# A minibinder against a DUF1934 domain-containing protein

The target was a DUF1934 domain-containing protein from Actinomycetota.

Target sequence: MDQLTFSRRLRGRMTVVRPGILDAELRARRTRVTTRLVFTDEVTFHEEGSIELGAGNILRFRSLERGTLEQAGTGGARHGTSVLRVESGEGRYEGAKGRITSNFVLSPDGAVDDEQVAVIFIDREEE

Starting binder sequence: MTAPLDDRFRVHAAAFVAYDDEDGDRRIKREELEDFDFSGAEVDPIDEDDPLYILSVTVTIPIGDDTTYTTTVKIIVQKLR

Co-folded model of the target and the binder:
Amino acid sequence: MDQLTFSRRLRGRMTVVRPGILDAELRARRTRVTTRLVFTDEVTFHEEGSIELGAGNILRFRSLERGTLEQAGTGGARHGTSVLRVESGEGRYEGAKGRITSNFVLSPDGAVDDEQVAVIFIDREEE
Amino acid sequence: MTAPLDDRFRVHAAAFVAYDDEDGDRRIKREELEDFDFSGAEVDPIDEDDPLYILSVTVTIPIGDDTTYTTTVKIIVQKLR
């Protein structure tokens, strides 16, 4: 059982697909995150998506608990939190399980800054 | 069931808190592990076989004379033993 721990500051955009549904694409060095946020009320959502860490090396995730997105201070920005379970992986991440936390800010114009921390376990059993 | 957050646990924290100040300017404050007060913190094991836990930490930031911004960040805690 191998453990992989990392944190990444991701930047990107959220786009309204329709009322209550946002799509996000976030990037860092050699990292692309795509995810869909589905709101269950004005401030609460769940999400599912994936992280590509180089071609063919993918982690797939979905919400472990409901995330929140609320007013941050006195302006128009919103602060969000999300707790994600790693459901599966592909490539070097085949067999991956774990958790990811996301603490992010969404600007009124759709820009996102996201700090993600991941703790991943990979069971590399030989065949 | 809860257990005190002690040396059996490793905290995996990298977080920032973003907010708008009283002039409407967006600010970003990065919270480091050593800046968080874990005194009295406890973890509640959800699954005996799962070493990973989530800790919610409240961050309160003054943004005006008598105005504060309070939010929560989520942190992974790993049971080592």

All structures and changes in binding described here were computed, not measured.

## Near the target's Thr74, Glu115 and Val105

The first candidate carried Ile63Asp, at a strand 4 residue of the binder with no steady target contact. When it was modeled, the complex was about as stable as with the reference, the best design so far and at this point the starting binder. Asp63 hydrogen-bonded to the target's Thr74, but the binder's Asp20 lost its hold on neighboring Gly75, perhaps offsetting the gain.

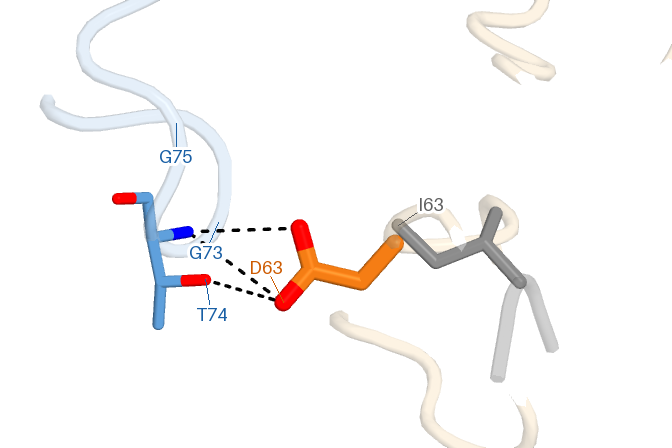
Ile63Asp near Gly73, Thr74 and Gly75, with the old side chain in gray, the new one in orange and target residues in blue. These views use one predicted model apiece and draw its polar contacts as dashes; the discussion ignores those that don't recur across predictions.

Ala15Lys lengthened a strand 2 residue that only grazed the target's Asn103 and Glu115. The prediction suggested unchanged binding. Lys15 packed against Glu115 without forming a salt bridge, while the binder's Ala14 lost that same partner.

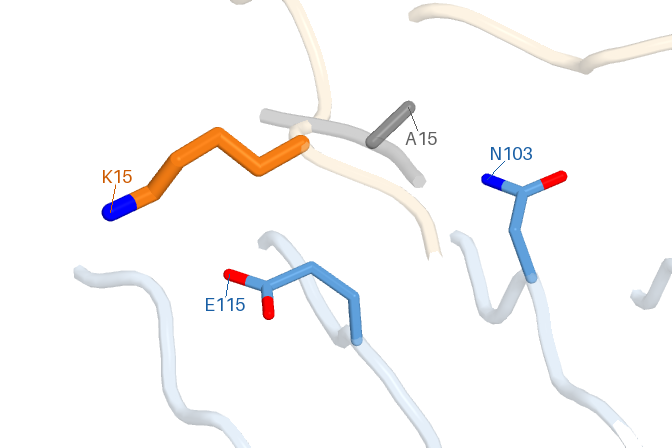
Ala15Lys with the target's Asn103 and Glu115.

Arg26Tyr replaced a strand 3 arginine that lay against the target's Val105 and hydrogen-bonded to Ser107. The predicted verdict was an equivalent binder. Tyr26 found no lasting partner, so the arginine's contacts appeared dispensable.

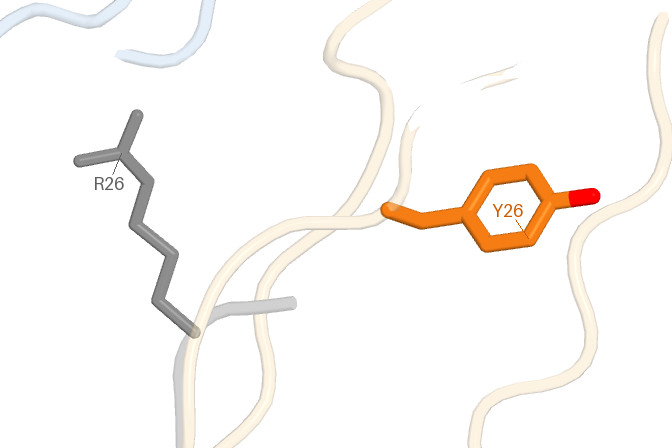
Arg26Tyr, with no target residue close enough to draw.

## Across the binder's strands

His12Leu came together with Lys74His. In strand 1, His12 rested on the target's Thr5 and Val119. In strand 5, Lys74 formed a salt bridge with Glu65, packed against Thr81 and Val83, and hydrogen-bonded through its backbone to Asn103. Introduced into the reference, the pair greatly loosened predicted binding. The binder could no longer be placed with confidence. A shorter, mostly neutral histidine would struggle to replace the lysine's reach and charge, though neither mutation was tested alone.

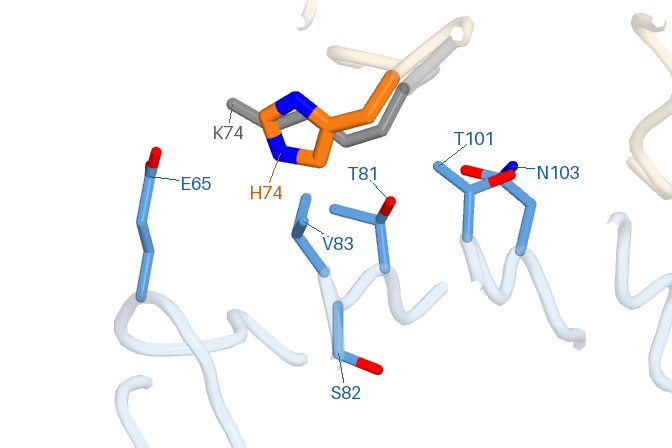
Lys74His among target residues including Glu65, Thr81, Val83 and Asn103.

Ile28Glu and Arg30Asn both fell in strand 3, where Ile28 brushed the target's Arg9 and Asp113 and Arg30 paired with Glu115. In the model, the stability of the complex was essentially unaffected. Glu28 gained a salt bridge to Arg9 but sat near the like-charged Asp113, and Asn30 gave up the bridge to Glu115. The changes may have canceled out.

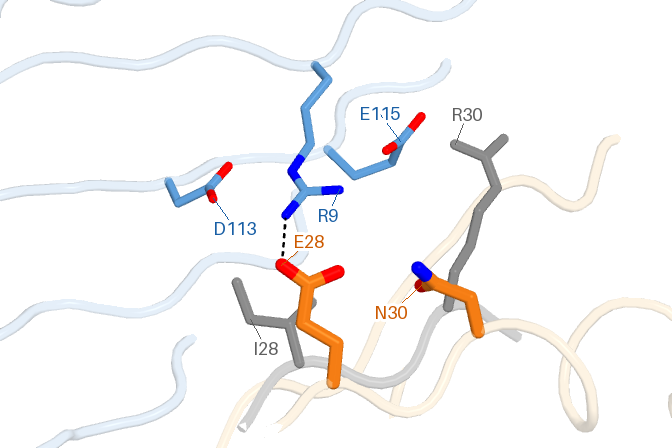
Ile28Glu and Arg30Asn with the target's Arg9, Asp113 and Glu115.

Ile63Met returned to the binder isoleucine that lacked a steady partner. The calculation pointed to similar binding. Methionine found no partner either, consistent with a tolerant, peripheral position.

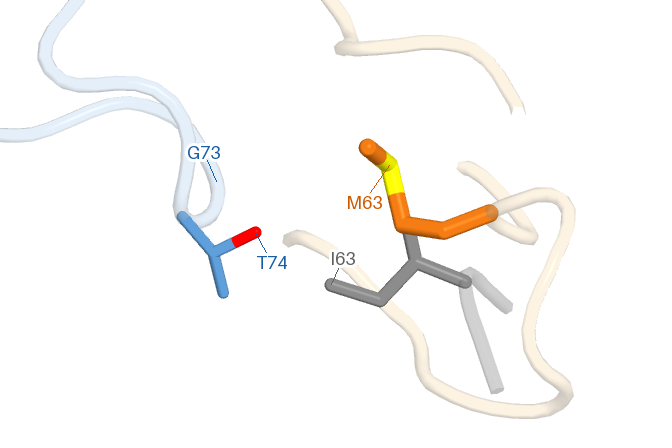
Ile63Met near the target's Gly73 and Thr74.

Ala15Glu and Tyr19Phe changed strand 2 residues at the fringes of the target's Asn103 and Glu115, and of Ala72, respectively. This variant was predicted to be an equivalent binder. Glu15 lay near the like-charged Glu115, and Phe19 made no stable contact. Position 15 had now accepted either charge, suggesting that electrostatics mattered little there.

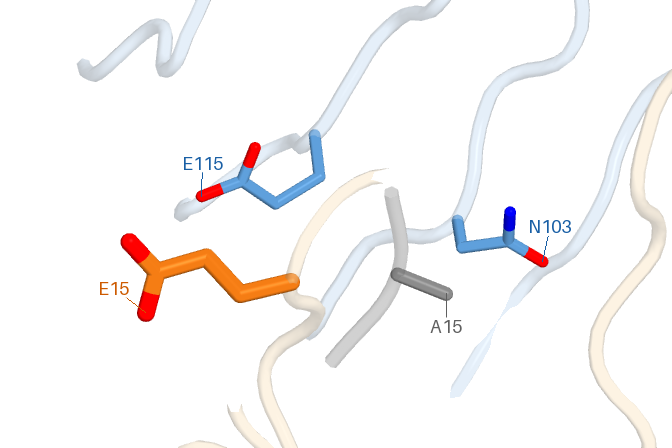
Ala15Glu with the target's Asn103 and Glu115.

His12Thr shortened the binder residue lying on Thr5 and Val119, and Thr72Gln lengthened one that skimmed the target's His79 and Thr81. Together they preserved predicted binding. Thr12 kept only Val119, and Gln72 stayed marginal. Histidine was evidently not required at 12, which cast more suspicion on Lys74His in the earlier pair.

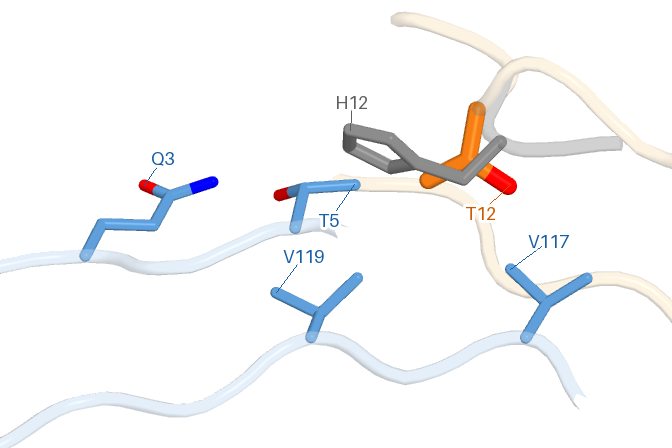
His12Thr with the target's Gln3, Thr5, Val117 and Val119.

## Binder position 20 and the target's glycine-rich loop

Asp20Asn neutralized a strand 2 residue that had a backbone hydrogen bond with the target's Ala72 and also bonded to and packed against Gly75. When it was modeled, the complex was about as stable as before. Asn20 let go of the loop, implying that those contacts contributed little overall.

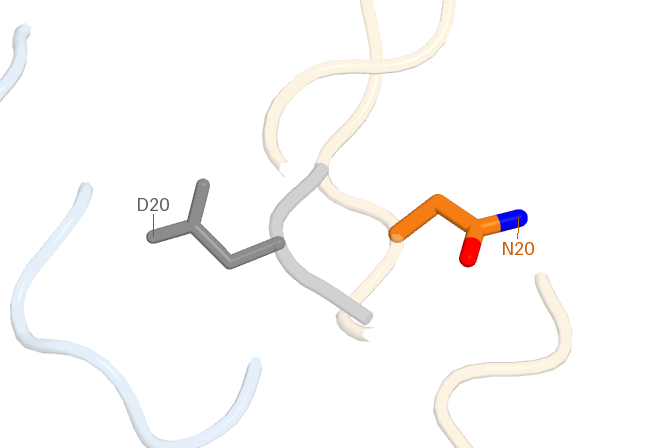
Asp20Asn, with no target residue near enough to show.

The next candidate combined Asp20Asn with Asp50Pro, at a binder loop residue salt-bridged to the target's Arg99. The prediction indicated poorer binding. Asn20 again disengaged, and Pro50 packed against Phe121, a contact that the binder's Pro51 lost. Since Asp20Asn alone was tolerated, the proline was the likelier cause, through the missing bridge or an altered loop shape.

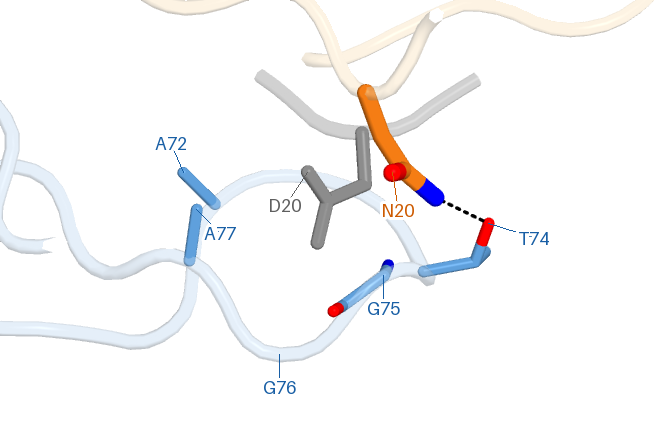
Asp20Asn beside the target's Ala72, Thr74, Gly75, Gly76 and Ala77.

Ala18Tyr enlarged a binder residue resting on the target's Val105, while Asp20Leu removed the carboxylate facing Gly75. The computed verdict was a comparable binder. Tyr18 reached His79 instead, and Leu20 only brushed Thr74. This stretch seemed able to trade contacts at little cost.

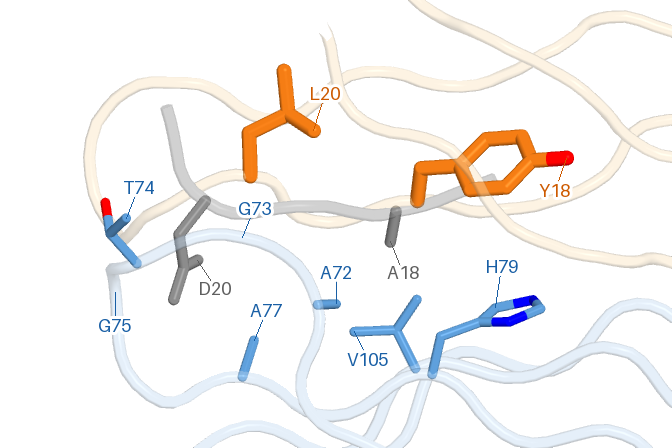
Ala18Tyr and Asp20Leu with target residues including Thr74, His79 and Val105.

## The target's strands around Thr101 and Glu115

Ala14Gln altered a binder loop residue lying against Glu115. It came with Ile76Glu in strand 5, where the isoleucine nestled among the target's Arg99, Ile100, Thr101, Val117 and Val119. Built into the reference, these mutations sharply weakened predicted binding. Gln14 hydrogen-bonded to Ser7, and Glu76 bonded to the backbone of Ile100 and Thr101 but lost both valines. Putting a charge into this largely nonpolar patch was a plausible cause, although the pair left that unproven.

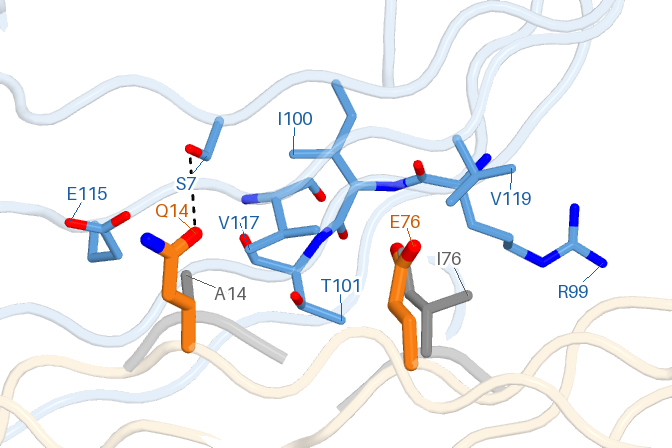
Ile76Glu and Ala14Gln with target residues including Ser7, Ile100, Thr101, Val117 and Val119.

Ile75Val trimmed a binder residue that scarcely met the target's Thr101. The modeled complex was largely unaffected. Val75 stayed just as marginal, as expected where neighboring strand residues point in opposite directions and Ile76 faces the target.

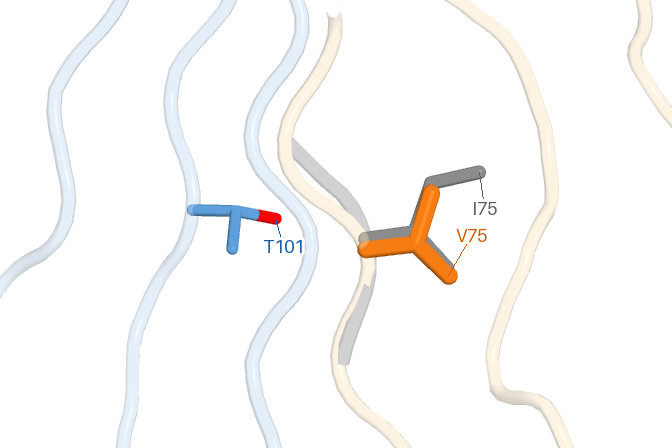
Ile75Val with the target's Thr101.

Phe16Leu changed a strand 2 residue packed against the target's Asp113, Asp114 and Glu115. Alongside it, Arg26Gln replaced the arginine touching Val105 and Ser107. The calculation suggested better binding, and this candidate became the reference. Leu16 kept the old contacts, added Arg9, and made backbone hydrogen bonds with His79 and Asn103. Gln26 packed against Gly75 and Ala77 and bonded to the backbone of Ala72 and Ala77. The smaller leucine may have let the main chains approach, while the glutamine amide suited exposed loop backbone. Their separate contributions remained unknown.

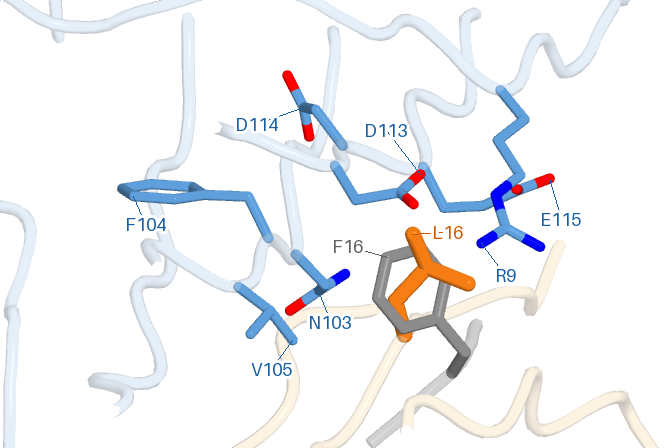
Phe16Leu with target residues including Arg9, Asn103, Asp113, Asp114 and Glu115.

## Binder strands 4 and 5

Leu52Gln and Ile75Leu were added to this new reference. The binder's Leu52 lay against Gly98, Arg99, Val119 and Phe121, whereas Ile75 grazed Thr101. The predicted result was a severely impaired binder. Gln52 lost Gly98 but kept the other partners and hydrogen-bonded to the backbone of Val119, while Leu75 remained peripheral. Polarity against this greasy surface was the likelier problem, though the earlier tolerance of valine at 75 did not clear leucine.

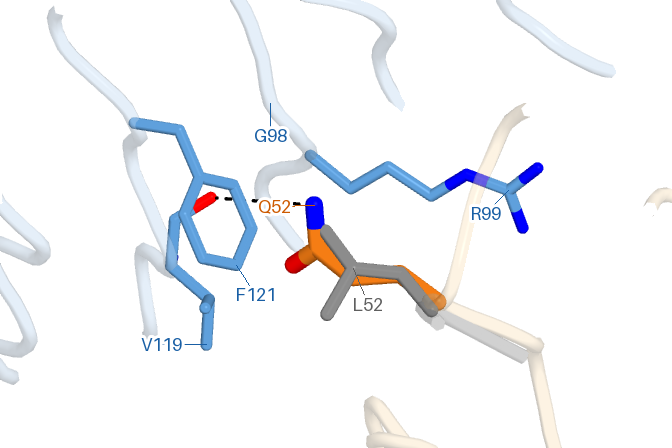
Leu52Gln with the target's Gly98, Arg99, Val119 and Phe121.

Ile76Thr changed only the binder isoleucine, which in this reference touched Ala118 as well as Arg99, Ile100, Thr101, Val117 and Val119. The mutation loosened predicted binding. Thr76 only skimmed the patch. Both this and the glutamate result fitted a need for nonpolar bulk here.

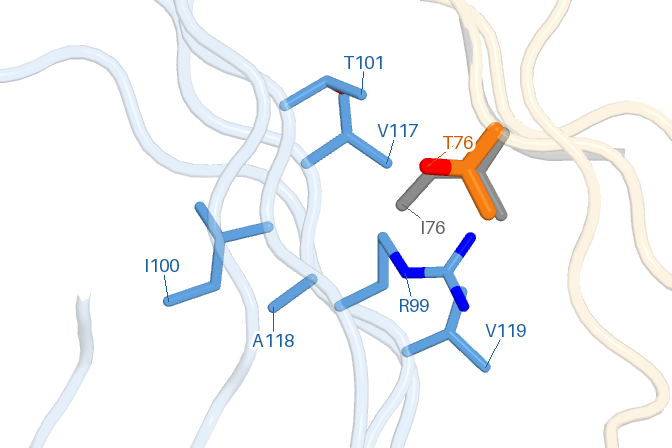
Ile76Thr with the target's Arg99, Ile100, Thr101, Val117, Ala118 and Val119.

Thr70His affected a binder residue without a steady partner, and Thr71Leu one that packed against and hydrogen-bonded to the target's His79. When both were modeled, the complex was about equally stable. His70 stayed unengaged, and Leu71 kept the packing without the bond. A new backbone bond from the binder's Thr72 to His79 may have compensated.

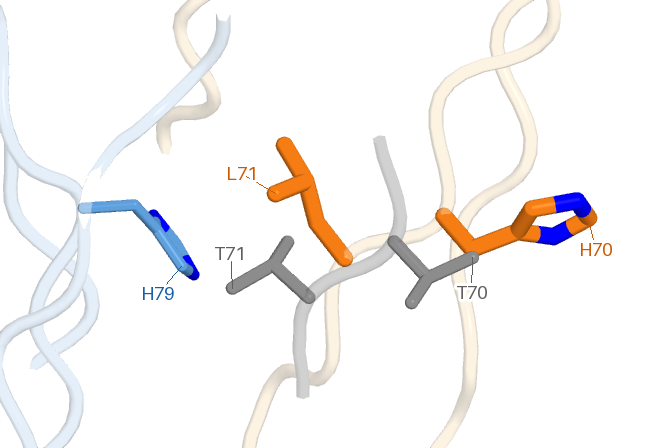
Thr70His and Thr71Leu with the target's His79.

Leu52Pro revisited the binder leucine lying on Gly98, Arg99, Val119 and Phe121. The prediction pointed to poorer binding. Pro52 lost Gly98, as glutamine had, and the binder's Pro51 slipped off Phe121. Proline is nonpolar but short and rigid, so shape probably mattered here as well as hydrophobicity.

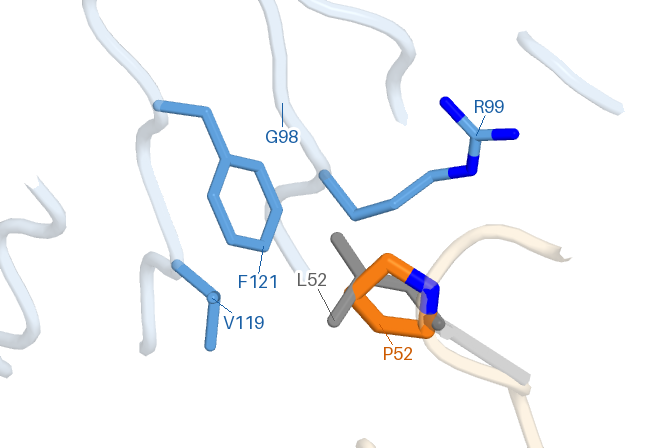
Leu52Pro with the target's Gly98, Arg99, Val119 and Phe121.

Thr67Glu put a charge on a strand 5 residue with no stable target contact. The predicted verdict was an improved binder, and it became the reference. Glu67 made no steady contact either, and the binder's Tyr69 lost its packing against Ala72 and Gly73. The contacts did not explain the gain.

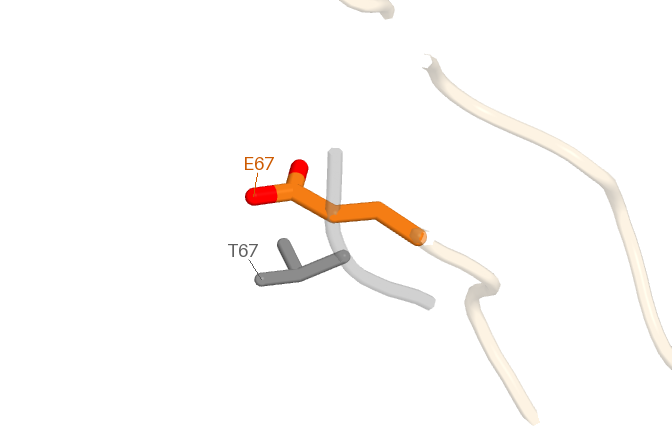
Thr67Glu, with no target residue within drawing range.

## The whole interface

The best design carried Phe16Leu, Arg26Gln and Thr67Glu, and was predicted to bind far better than the starting binder, with a confidently modeled interface.

Final binder sequence: MTAPLDDRFRVHAAALVAYDDEDGDQRIKREELEDFDFSGAEVDPIDEDDPLYILSVTVTIPIGDDETYTTTVKIIVQKLR

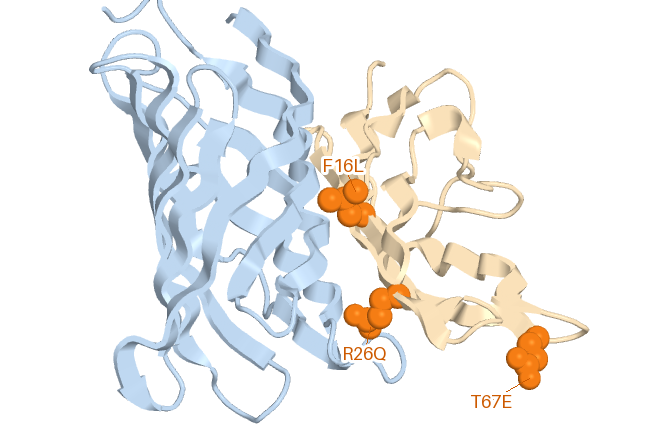
The final complex, with the target in pale blue, the binder in pale orange and the mutated side chains as orange spheres.

The predictions favored full-sized aliphatic side chains at binder positions 52 and 76, leucine and isoleucine, covering the target surface from Gly98 to Thr101 and from Val117 to Phe121. Less directly, they supported keeping Asp50 opposite Arg99 and a long, positive Lys74 opposite Glu65. They also favored Leu16, with its backbone bonded to Asn103, together with Gln26 bonded to the loop from Ala72 to Ala77. Glu67 helped for reasons that stayed unclear.

Binder positions 15, 20, 63, 70 and 71 accepted substitutions with little predicted effect. The changes to avoid were polar or smaller residues at 52 and 76, proline at 50 or 52, and probably loss of the lysine at 74.